Substitutions in a helical minibinder against a Streptomyces barstar domain protein

The site on this barstar (barnase inhibitor) domain-containing protein from Streptomyces posed a problem of mixed chemistry. Acidic side chains lay beside nonpolar patches and exposed backbone, so a binder had to cover hydrophobic surface while leaving polar groups either hydrated or paired. All structures and binding outcomes were computational estimates, and none was measured.

Target sequence: MAGESRGTTDDPAGRIVVVLDLDGVTDKAGLMDRCARDLTLPDWFGRNWDALADCLADPALWPEEAGERGLLLVVEGWRRYAETRPDEWQVAEEIFAEATDRGPGLFVTLGPGESSKRPPDQPG

Starting binder sequence: SIEETIEYNKTLIAELRIMIKRLEESGDNSERSKRLLRWHKQSLAIAEEMLEIYERMRERARQ

Backbone model:
């Protein structure tokens, strides 16, 4: 019996939810490490834009049951990366948008740009 | 928790609305901009659906 590794947000519609946690990521290498980690990609994953797009297009590489139930990939903590490397972030956004646009099996959605919680007393 | 999920989605909805407004106001009609706008609107719709579902769950838990 596999462990409970469905991330922080449950999808009541029954899709498999994976959180891509980009907290602390500031470059392409960090993004690719988090993709490999959070999507459990194999060691041969090429860690480049084309390889990422191919993985998102191949249900055989998605976590167990995701090919049957659908995959909801929630991208969190992206603000630092987007601000530090806007050109790289634009490429990532295009890949995510195109993967979502491709068909009904994969939905990539943005989560909050900042993953860390801030108490309400934060200066405004 | 249900409360944390509700707050998560409220924050996300606010961020997405800002991003969508910026794209709509940019006047950029490129295919890239259209795809990004479509994607952010899809993300917004999912977040709004999640919020509604979780608010109903909270209401049931209070009964």
């Amino acid at each position: 019996m596999a462990g409970e590794s469905r991330g922080t947000t449950d999808d009541p519609a029954g899709r498999i939810v994976v959180v891509l946690d980009l907290d602390g990521v500031t470059d392409k290498a960090g993004l690719m490490d988090r993709c490999a980690r959070d999507l459990t990609l194999p060691d041969w994953f090429g860690r480049n834009w084309d390889a990422l797009a191919d993985c998102l297009a191949d249900p055989a590489l998605w976590p167990e049951e995701a090919g049957e139930r659908g995959l909801l990939l929630v991208v969190e903590g992206w603000r630092r990366y987007a601000e530090t490397r806007p050109d790289e972030w634009q490429v990532a956004e295009e890949i995510f948008a195109e993967a979502t646009d491709r068909g009904p099996g994969l939905f990539v959605t943005l989560g909050p740009g900042e993953s860390s919680k801030r108490p309400p007393d934060q200066p405004g | 928790s249900i409360e944390e999920t509700i707050e998560y989605n409220k924050t996300l909805i606010a961020e997405l609305r800002i991003m969508i407004k910026r794209l709509e106001e940019s006047g950029d009609n490129s295919e890239r901009s259209k795809r990004l706008l479509r994607w952010h609107k899809q993300s917004l719709a999912i977040a709004e659906e999640m919020l509604e579902i979780y608010e109903r769950m909270r209401e049931r838990a209070r009964q």

The 63-residue starting binder met the target with two helices and served as the first baseline. A script chose the substitutions, and each design was compared with the baseline, meaning the best design up to that point.

Design 1. Changing Arg32 to Ser, Leu36 to Tyr and Trp39 to Arg lowered predicted affinity sharply. In the binder's second helix, Arg32 had formed a salt bridge with target Glu94, and Leu36 had rested against target Glu93. Trp39 had lain between that target helix and the strand carrying Val108 and Leu110. The variant could not be placed reliably on the target. Losing both an ion pair and a large aromatic surface was a plausible cause, although this design did not separate the effects.

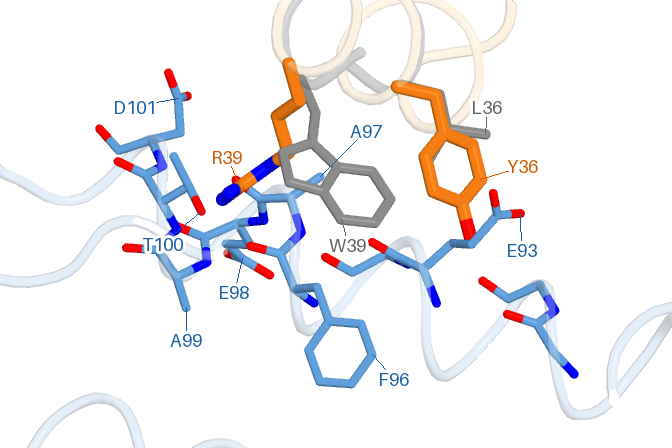
Trp39 to Arg and Leu36 to Tyr, overlaid on the earlier pose near target Glu93, Phe96, Ala97 and Thr100, with old side chains gray, new ones orange and target residues blue. Only one of the repeated predictions is pictured each time, with dashes for its possible hydrogen bonds; some don't hold up in repeat predictions, and the text doesn't count them.

Design 2. Thr11 to Ile, Leu16 to Phe and Met50 to Ile, when placed in the baseline, appeared favorable to predicted binding. In the first helix, position 11 had no persistent target contact before or after, and Phe16 met target Leu110 as leucine had. In the second, Ile50 kept the contact with target Pro12. Elsewhere, binder Gln42 reached target Phe107, while some interactions lapsed, including a hydrogen bond from binder Glu15 to the backbone of target Gly113. The contacts did not identify a responsible substitution, and all three were carried forward.

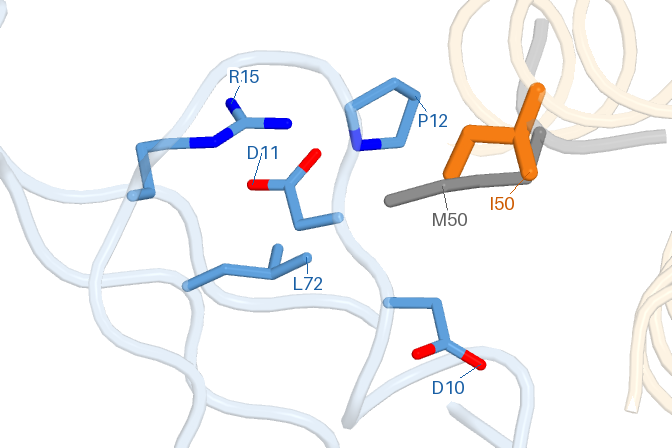
Met50 to Ile, with target Asp10, Pro12, Arg15 and Leu72.

Design 3. Leu36 to Ile amounted to an upgrade in modelled binding. Both isomers lay against target Glu93, so the contacts offered no clear explanation. Isoleucine branches closer to the backbone and may have fitted the target helix more closely. Ile36 entered the baseline.

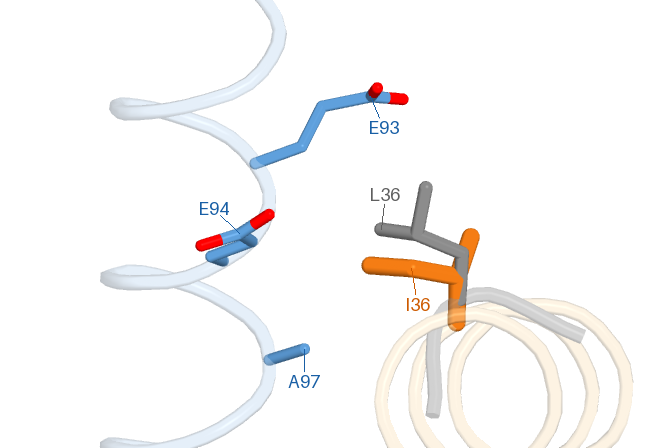
Leu36 to Ile, with target Glu93, Glu94 and Ala97.

Design 4. Changing Gln42 to Met left predicted affinity about the same. Either side chain reached from the second helix to target Phe107. Replacing the amide with a thioether apparently added little, perhaps because the methylene groups of glutamine already supplied enough nonpolar contact with the ring. Gln42 was retained.

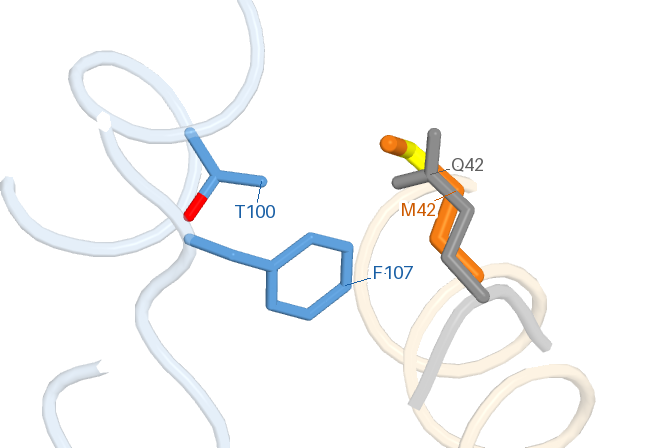
Gln42 to Met, with target Thr100 and Phe107.

Design 5. His40 to Arg seemed strongly unfavorable to computed binding. The second-helix histidine had only grazed target Glu93 and Leu110, whereas arginine formed a salt bridge with Glu93. Farther along the helix, however, binder Tyr54 lost its hydrogen bond and packing with target Asp10. An ion pair must repay the cost of dehydrating its charges, and this one may also have disturbed the fit elsewhere. His40 was kept.

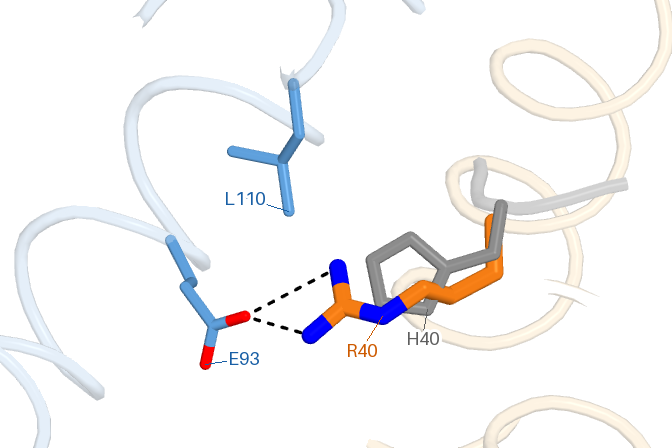
His40 to Arg, with target Glu93 and Leu110.

Design 6. Trp39 to Phe represented a large downgrade in predicted binding. Tryptophan had contacted target Glu93, Phe96, Ala97, Thr100, Val108 and Leu110 and had hydrogen-bonded to the Val108 backbone. No dependable binding arrangement emerged with phenylalanine. Its ring is smaller and lacks the indole NH, which suggested that aromatic character alone was insufficient here. The baseline was unchanged.

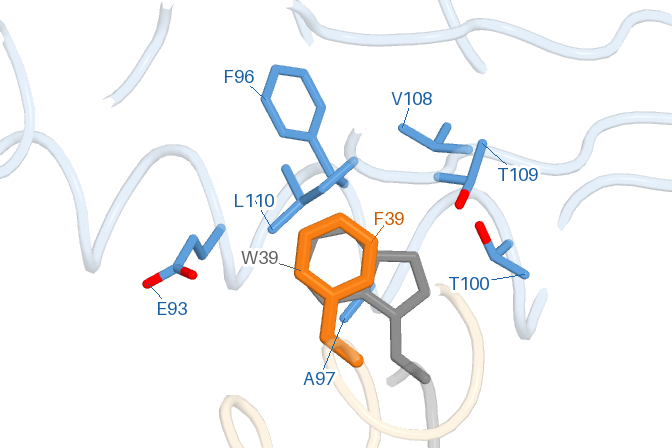
Trp39 to Phe, with target Glu93, Phe96, Thr100, Val108 and Leu110.

Design 7. Changing Gln42 to Ile had little effect on expected affinity. Isoleucine kept the contact with target Phe107 and added Thr100, but binder Trp39 no longer packed against target Val108, and contacts around target Asp10 and Pro12 were rearranged. Gains and losses may have cancelled. As with methionine, a more hydrophobic residue brought no evident benefit, and Gln42 stayed.

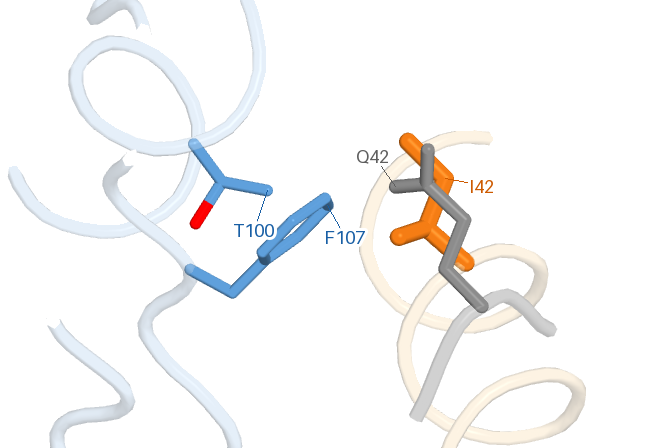
Gln42 to Ile, with target Thr100 and Phe107.

Design 8. Trp39 to Arg, introduced alone, appeared highly unfavorable to modelled binding. Where the indole had spanned target helix and strand, arginine gave no credible complex. Arginine can donate hydrogen bonds, but its flexible, charged side chain probably suited the surface around target Phe96 and Leu110 poorly, despite nearby Glu93. Taken with the phenylalanine result, this pointed to a need for a broad ring, possibly together with its donor. Trp39 was retained.

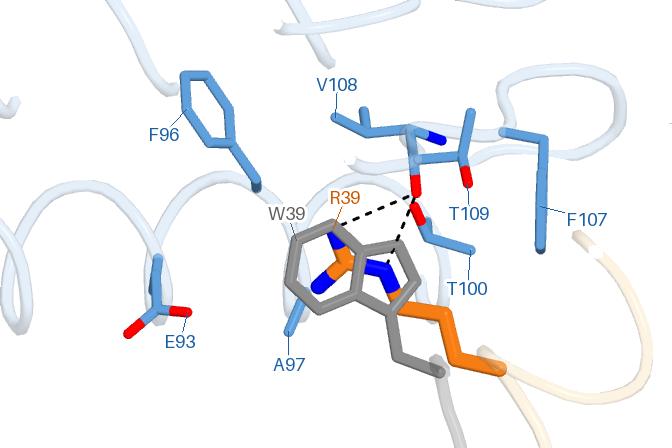
Trp39 to Arg, with target Glu93, Phe96, Ala97, Thr100 and Val108.

Design 9. Glu15 to Trp, Glu49 to Met and Ile50 to Asn together were a severe downgrade in predicted binding. Binder Glu15 had formed a salt bridge with target Arg79, while Glu49 and Ile50 had lain against the target loop containing Pro12. The variant's position on the target was uncertain. Removing a charge partner and making a nonpolar contact polar could each have contributed, and none of the substitutions was adopted.

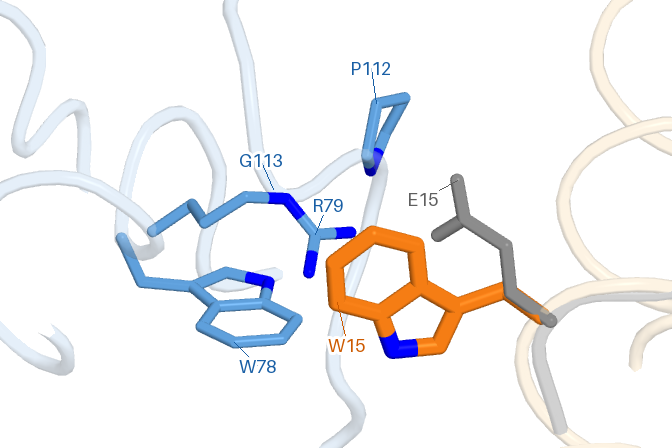
Glu15 to Trp, overlaid on the earlier pose, with target Trp78, Arg79, Pro112 and Gly113.

Design 10. Changing Ala47 to His raised predicted affinity. Alanine had made no lasting contact from the second helix, whereas histidine hydrogen-bonded to Thr109 on the target strand. The binder shifted, and its Gln42, Glu49 and Ile50 lost contact with target Phe107, Pro12 and Thr9, respectively. The new polar interaction, or the placement that came with it, apparently outweighed those losses. His47 was carried forward.

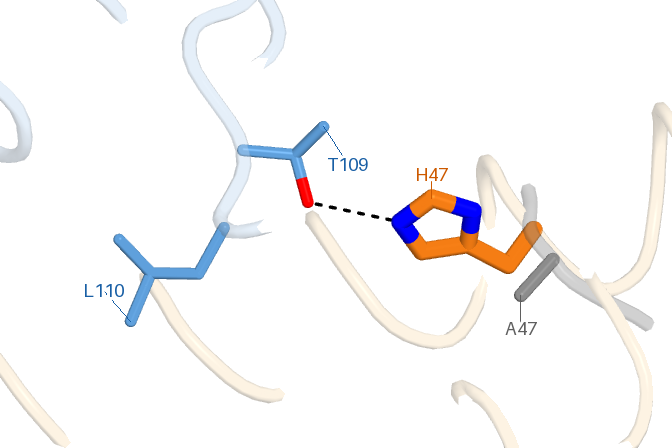
Ala47 to His, with target Thr109 and Leu110.

Design 11. Leu12 to Ala, placed in the baseline's first helix, seemed favorable to computed binding. Leucine had touched target Gly111 and Pro112, and alanine kept only Gly111. However, binder Tyr8 gained contacts with target Val74 and Gly111, and binder Ile11 reached Pro112. The smaller side chain probably let its neighbors settle closer to the target. Ala12 joined the baseline.

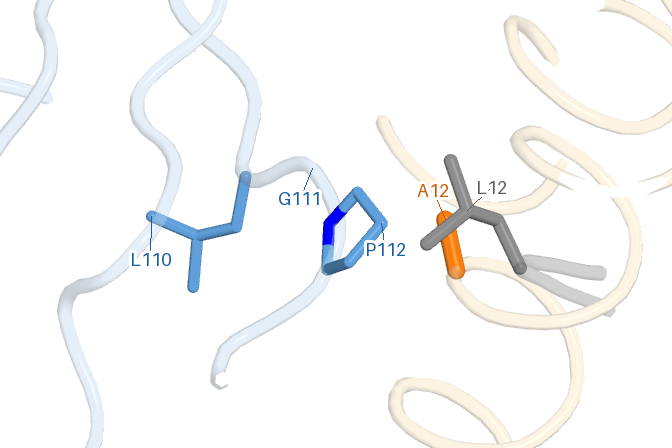
Leu12 to Ala, with target Leu110, Gly111 and Pro112.

Design 12. Glu4 to Gln counted as a neutral substitution for predicted binding. Near the start of the first helix, glutamate had only brushed target Asp121 and Gln122, and glutamine made similarly slight contact with target Pro119. The charge seemed to matter little at this peripheral position, and Glu4 remained.

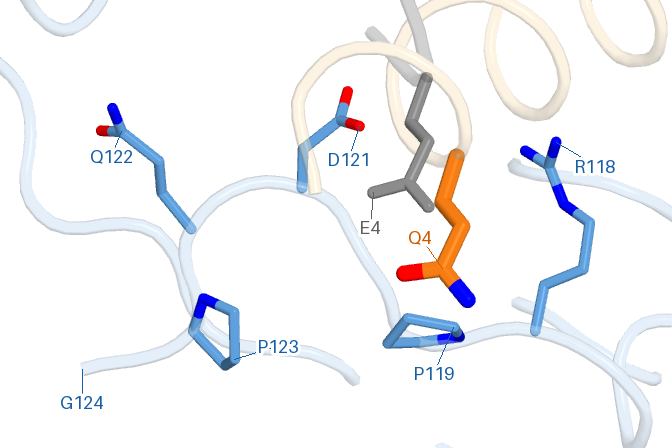
Glu4 to Gln, with target Pro119, Asp121 and Gln122.

Design 13. Changing His47 to Leu greatly reduced expected affinity. In the baseline, histidine hydrogen-bonded to target Thr109 and also to the backbone of Leu110. Leucine scarcely reached either, and new packing between binder Ser43 and target Thr109 did not compensate. Since histidine had also outperformed alanine, its advantage probably came from hydrogen bonding more than from bulk. His47 was kept.

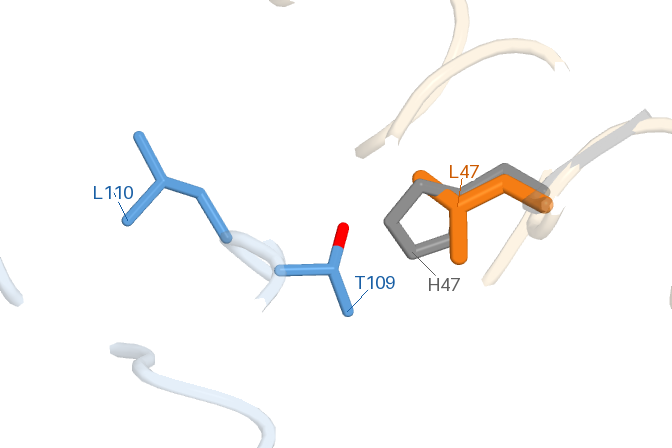
His47 to Leu, with target Thr109 and Leu110.

Design 14. Tyr8 to His, Phe16 to Leu and Ile36 to Leu appeared jointly unfavorable to modelled binding. Tyrosine had hydrogen-bonded to target Glu76 and also contacted Val74, Gly111, Pro112 and Pro123, whereas histidine retained only Pro112. Binder Leu16 still met target Leu110, and Leu36 kept target Glu93 but lost Glu94. Because the change at position 36 reversed an earlier gain, the decline could not be assigned simply to losing the tyrosine. The baseline stood.

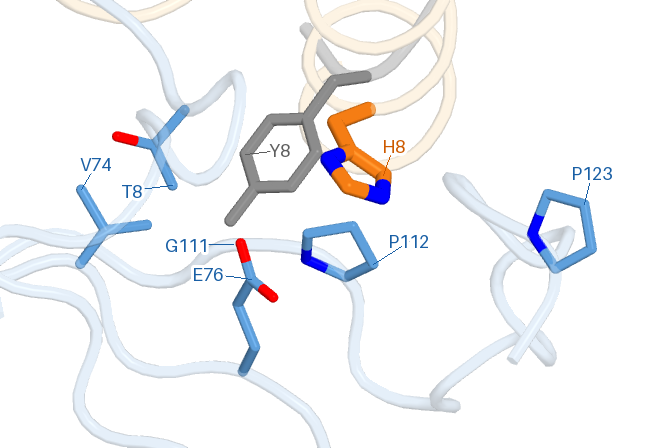
Tyr8 to His, with target Val74, Glu76, Gly111, Pro112 and Pro123.

Design 15. Ser1 to Leu was a downgrade in predicted binding. Serine, at the binder's amino terminus, had made marginal contact with target Gln122, and leucine found no consistent partner. So small a change in contacts did not explain the result. Ser1 was retained.

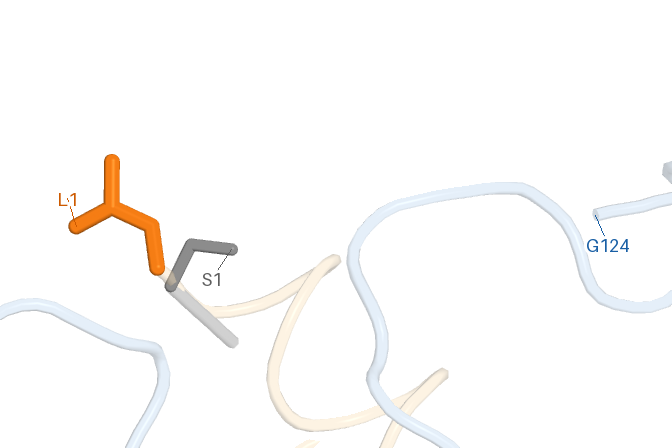
Ser1 to Leu, with target Gly124.

Design 16. Changing Ile53 to Arg kept computed affinity essentially level. Isoleucine, late in the second helix, had rested on target Pro12, which arginine only skimmed. This particular nonpolar contact therefore seemed to contribute little. Ile53 stayed in the baseline.

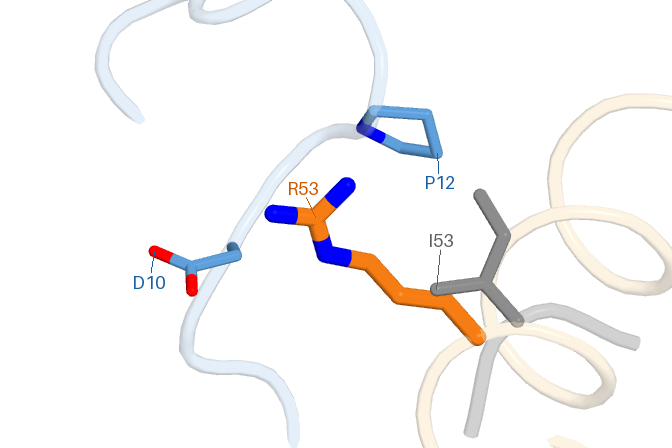
Ile53 to Arg, with target Asp10 and Pro12.

Design 17. Glu4 to Arg, Tyr8 to Gly and Arg38 to Lys together seemed inconsequential for predicted binding. Binder Arg4 had no stable contact, and Gly8 gave up the tyrosine's packing and hydrogen bond, leaving only a faint contact with target Pro112. In the second helix, Lys38 formed a salt bridge with target Asp101, which arginine had hardly reached in the baseline. Either the accompanying changes offset the loss, or Tyr8 mattered less than its contacts implied. The set was not adopted.

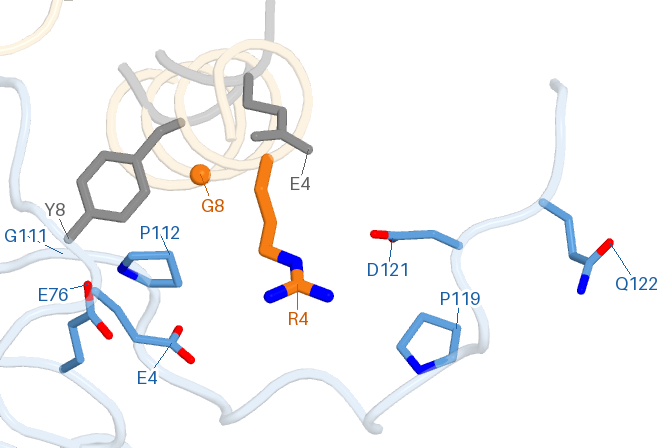
Tyr8 to Gly and Glu4 to Arg, with target Glu76, Gly111, Pro112, Asp121 and Gln122.

Design 18. Tyr8 to Ser, Phe16 to Trp and Tyr54 to Ala amounted to a major downgrade in expected binding. The substitutions removed the tyrosines that had hydrogen-bonded to target Glu76 and the backbone of target Asp10, and enlarged the ring facing target Leu110. No trustworthy bound structure resulted. Since loss of Tyr8 had been tolerated in another combination, crowding at position 16 or loss of Tyr54 may have contributed, but neither was tested alone. The baseline was kept.

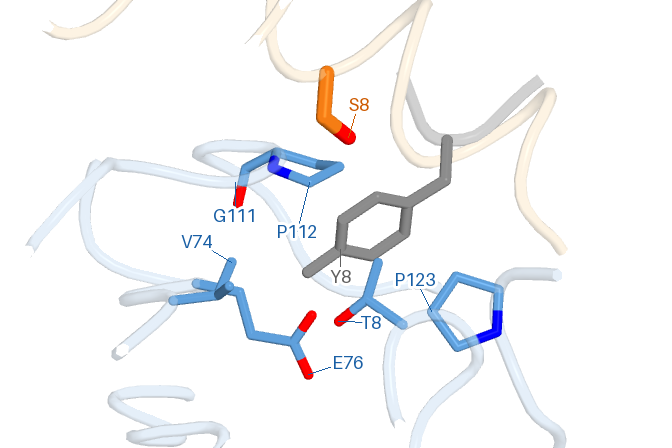
Tyr8 to Ser, overlaid on the earlier pose, with target Val74, Glu76, Pro112 and Pro123.

The best design overall was design 11, which carried Thr11 to Ile, Leu12 to Ala, Leu16 to Phe, Leu36 to Ile, Ala47 to His and Met50 to Ile. Its predicted binding was far better than that of the starting binder, and its interface was modelled with confidence.

Final binder sequence: SIEETIEYNKIAIAEFRIMIKRLEESGDNSERSKRILRWHKQSLAIHEEILEIYERMRERARQ

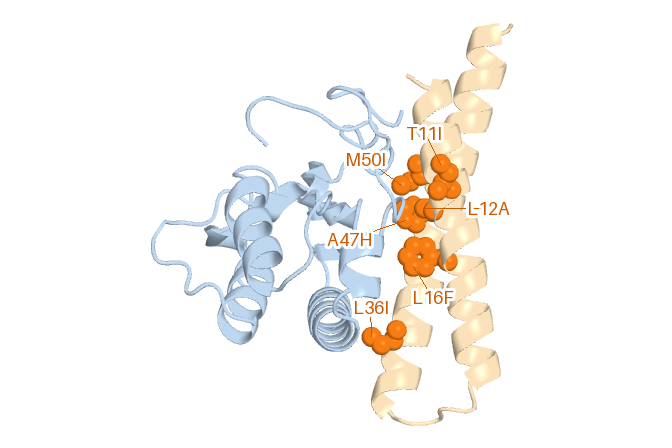
The whole final complex, with the target pale blue, the binder pale orange and side chains that differ from the start as orange spheres.

The predictions favored a binder that combined nonpolar packing with hydrogen bonds to the target strand from Val108 to Leu110. The clearest preferences were tryptophan at binder position 39, spanning helix and strand while bonding to the backbone, and histidine at 47, pairing with target Thr109 and Leu110. Single substitutions also favored a small residue at 12 against the target's Gly111 loop, and isoleucine over leucine at 36. Phe16 on target Leu110, Ile50 near target Pro12, the tyrosines at 8 and 54, and the salt bridges from Glu15 and Arg32 belonged to the favored design, but were varied only in combinations.

Binder positions 4, 42 and 53 tolerated the replacements tried without predicted gain. The predictions argued against phenylalanine or arginine at 39, a nonpolar side chain at 47, leucine at 1, and arginine at 40, even though that arginine found an acidic partner on the target.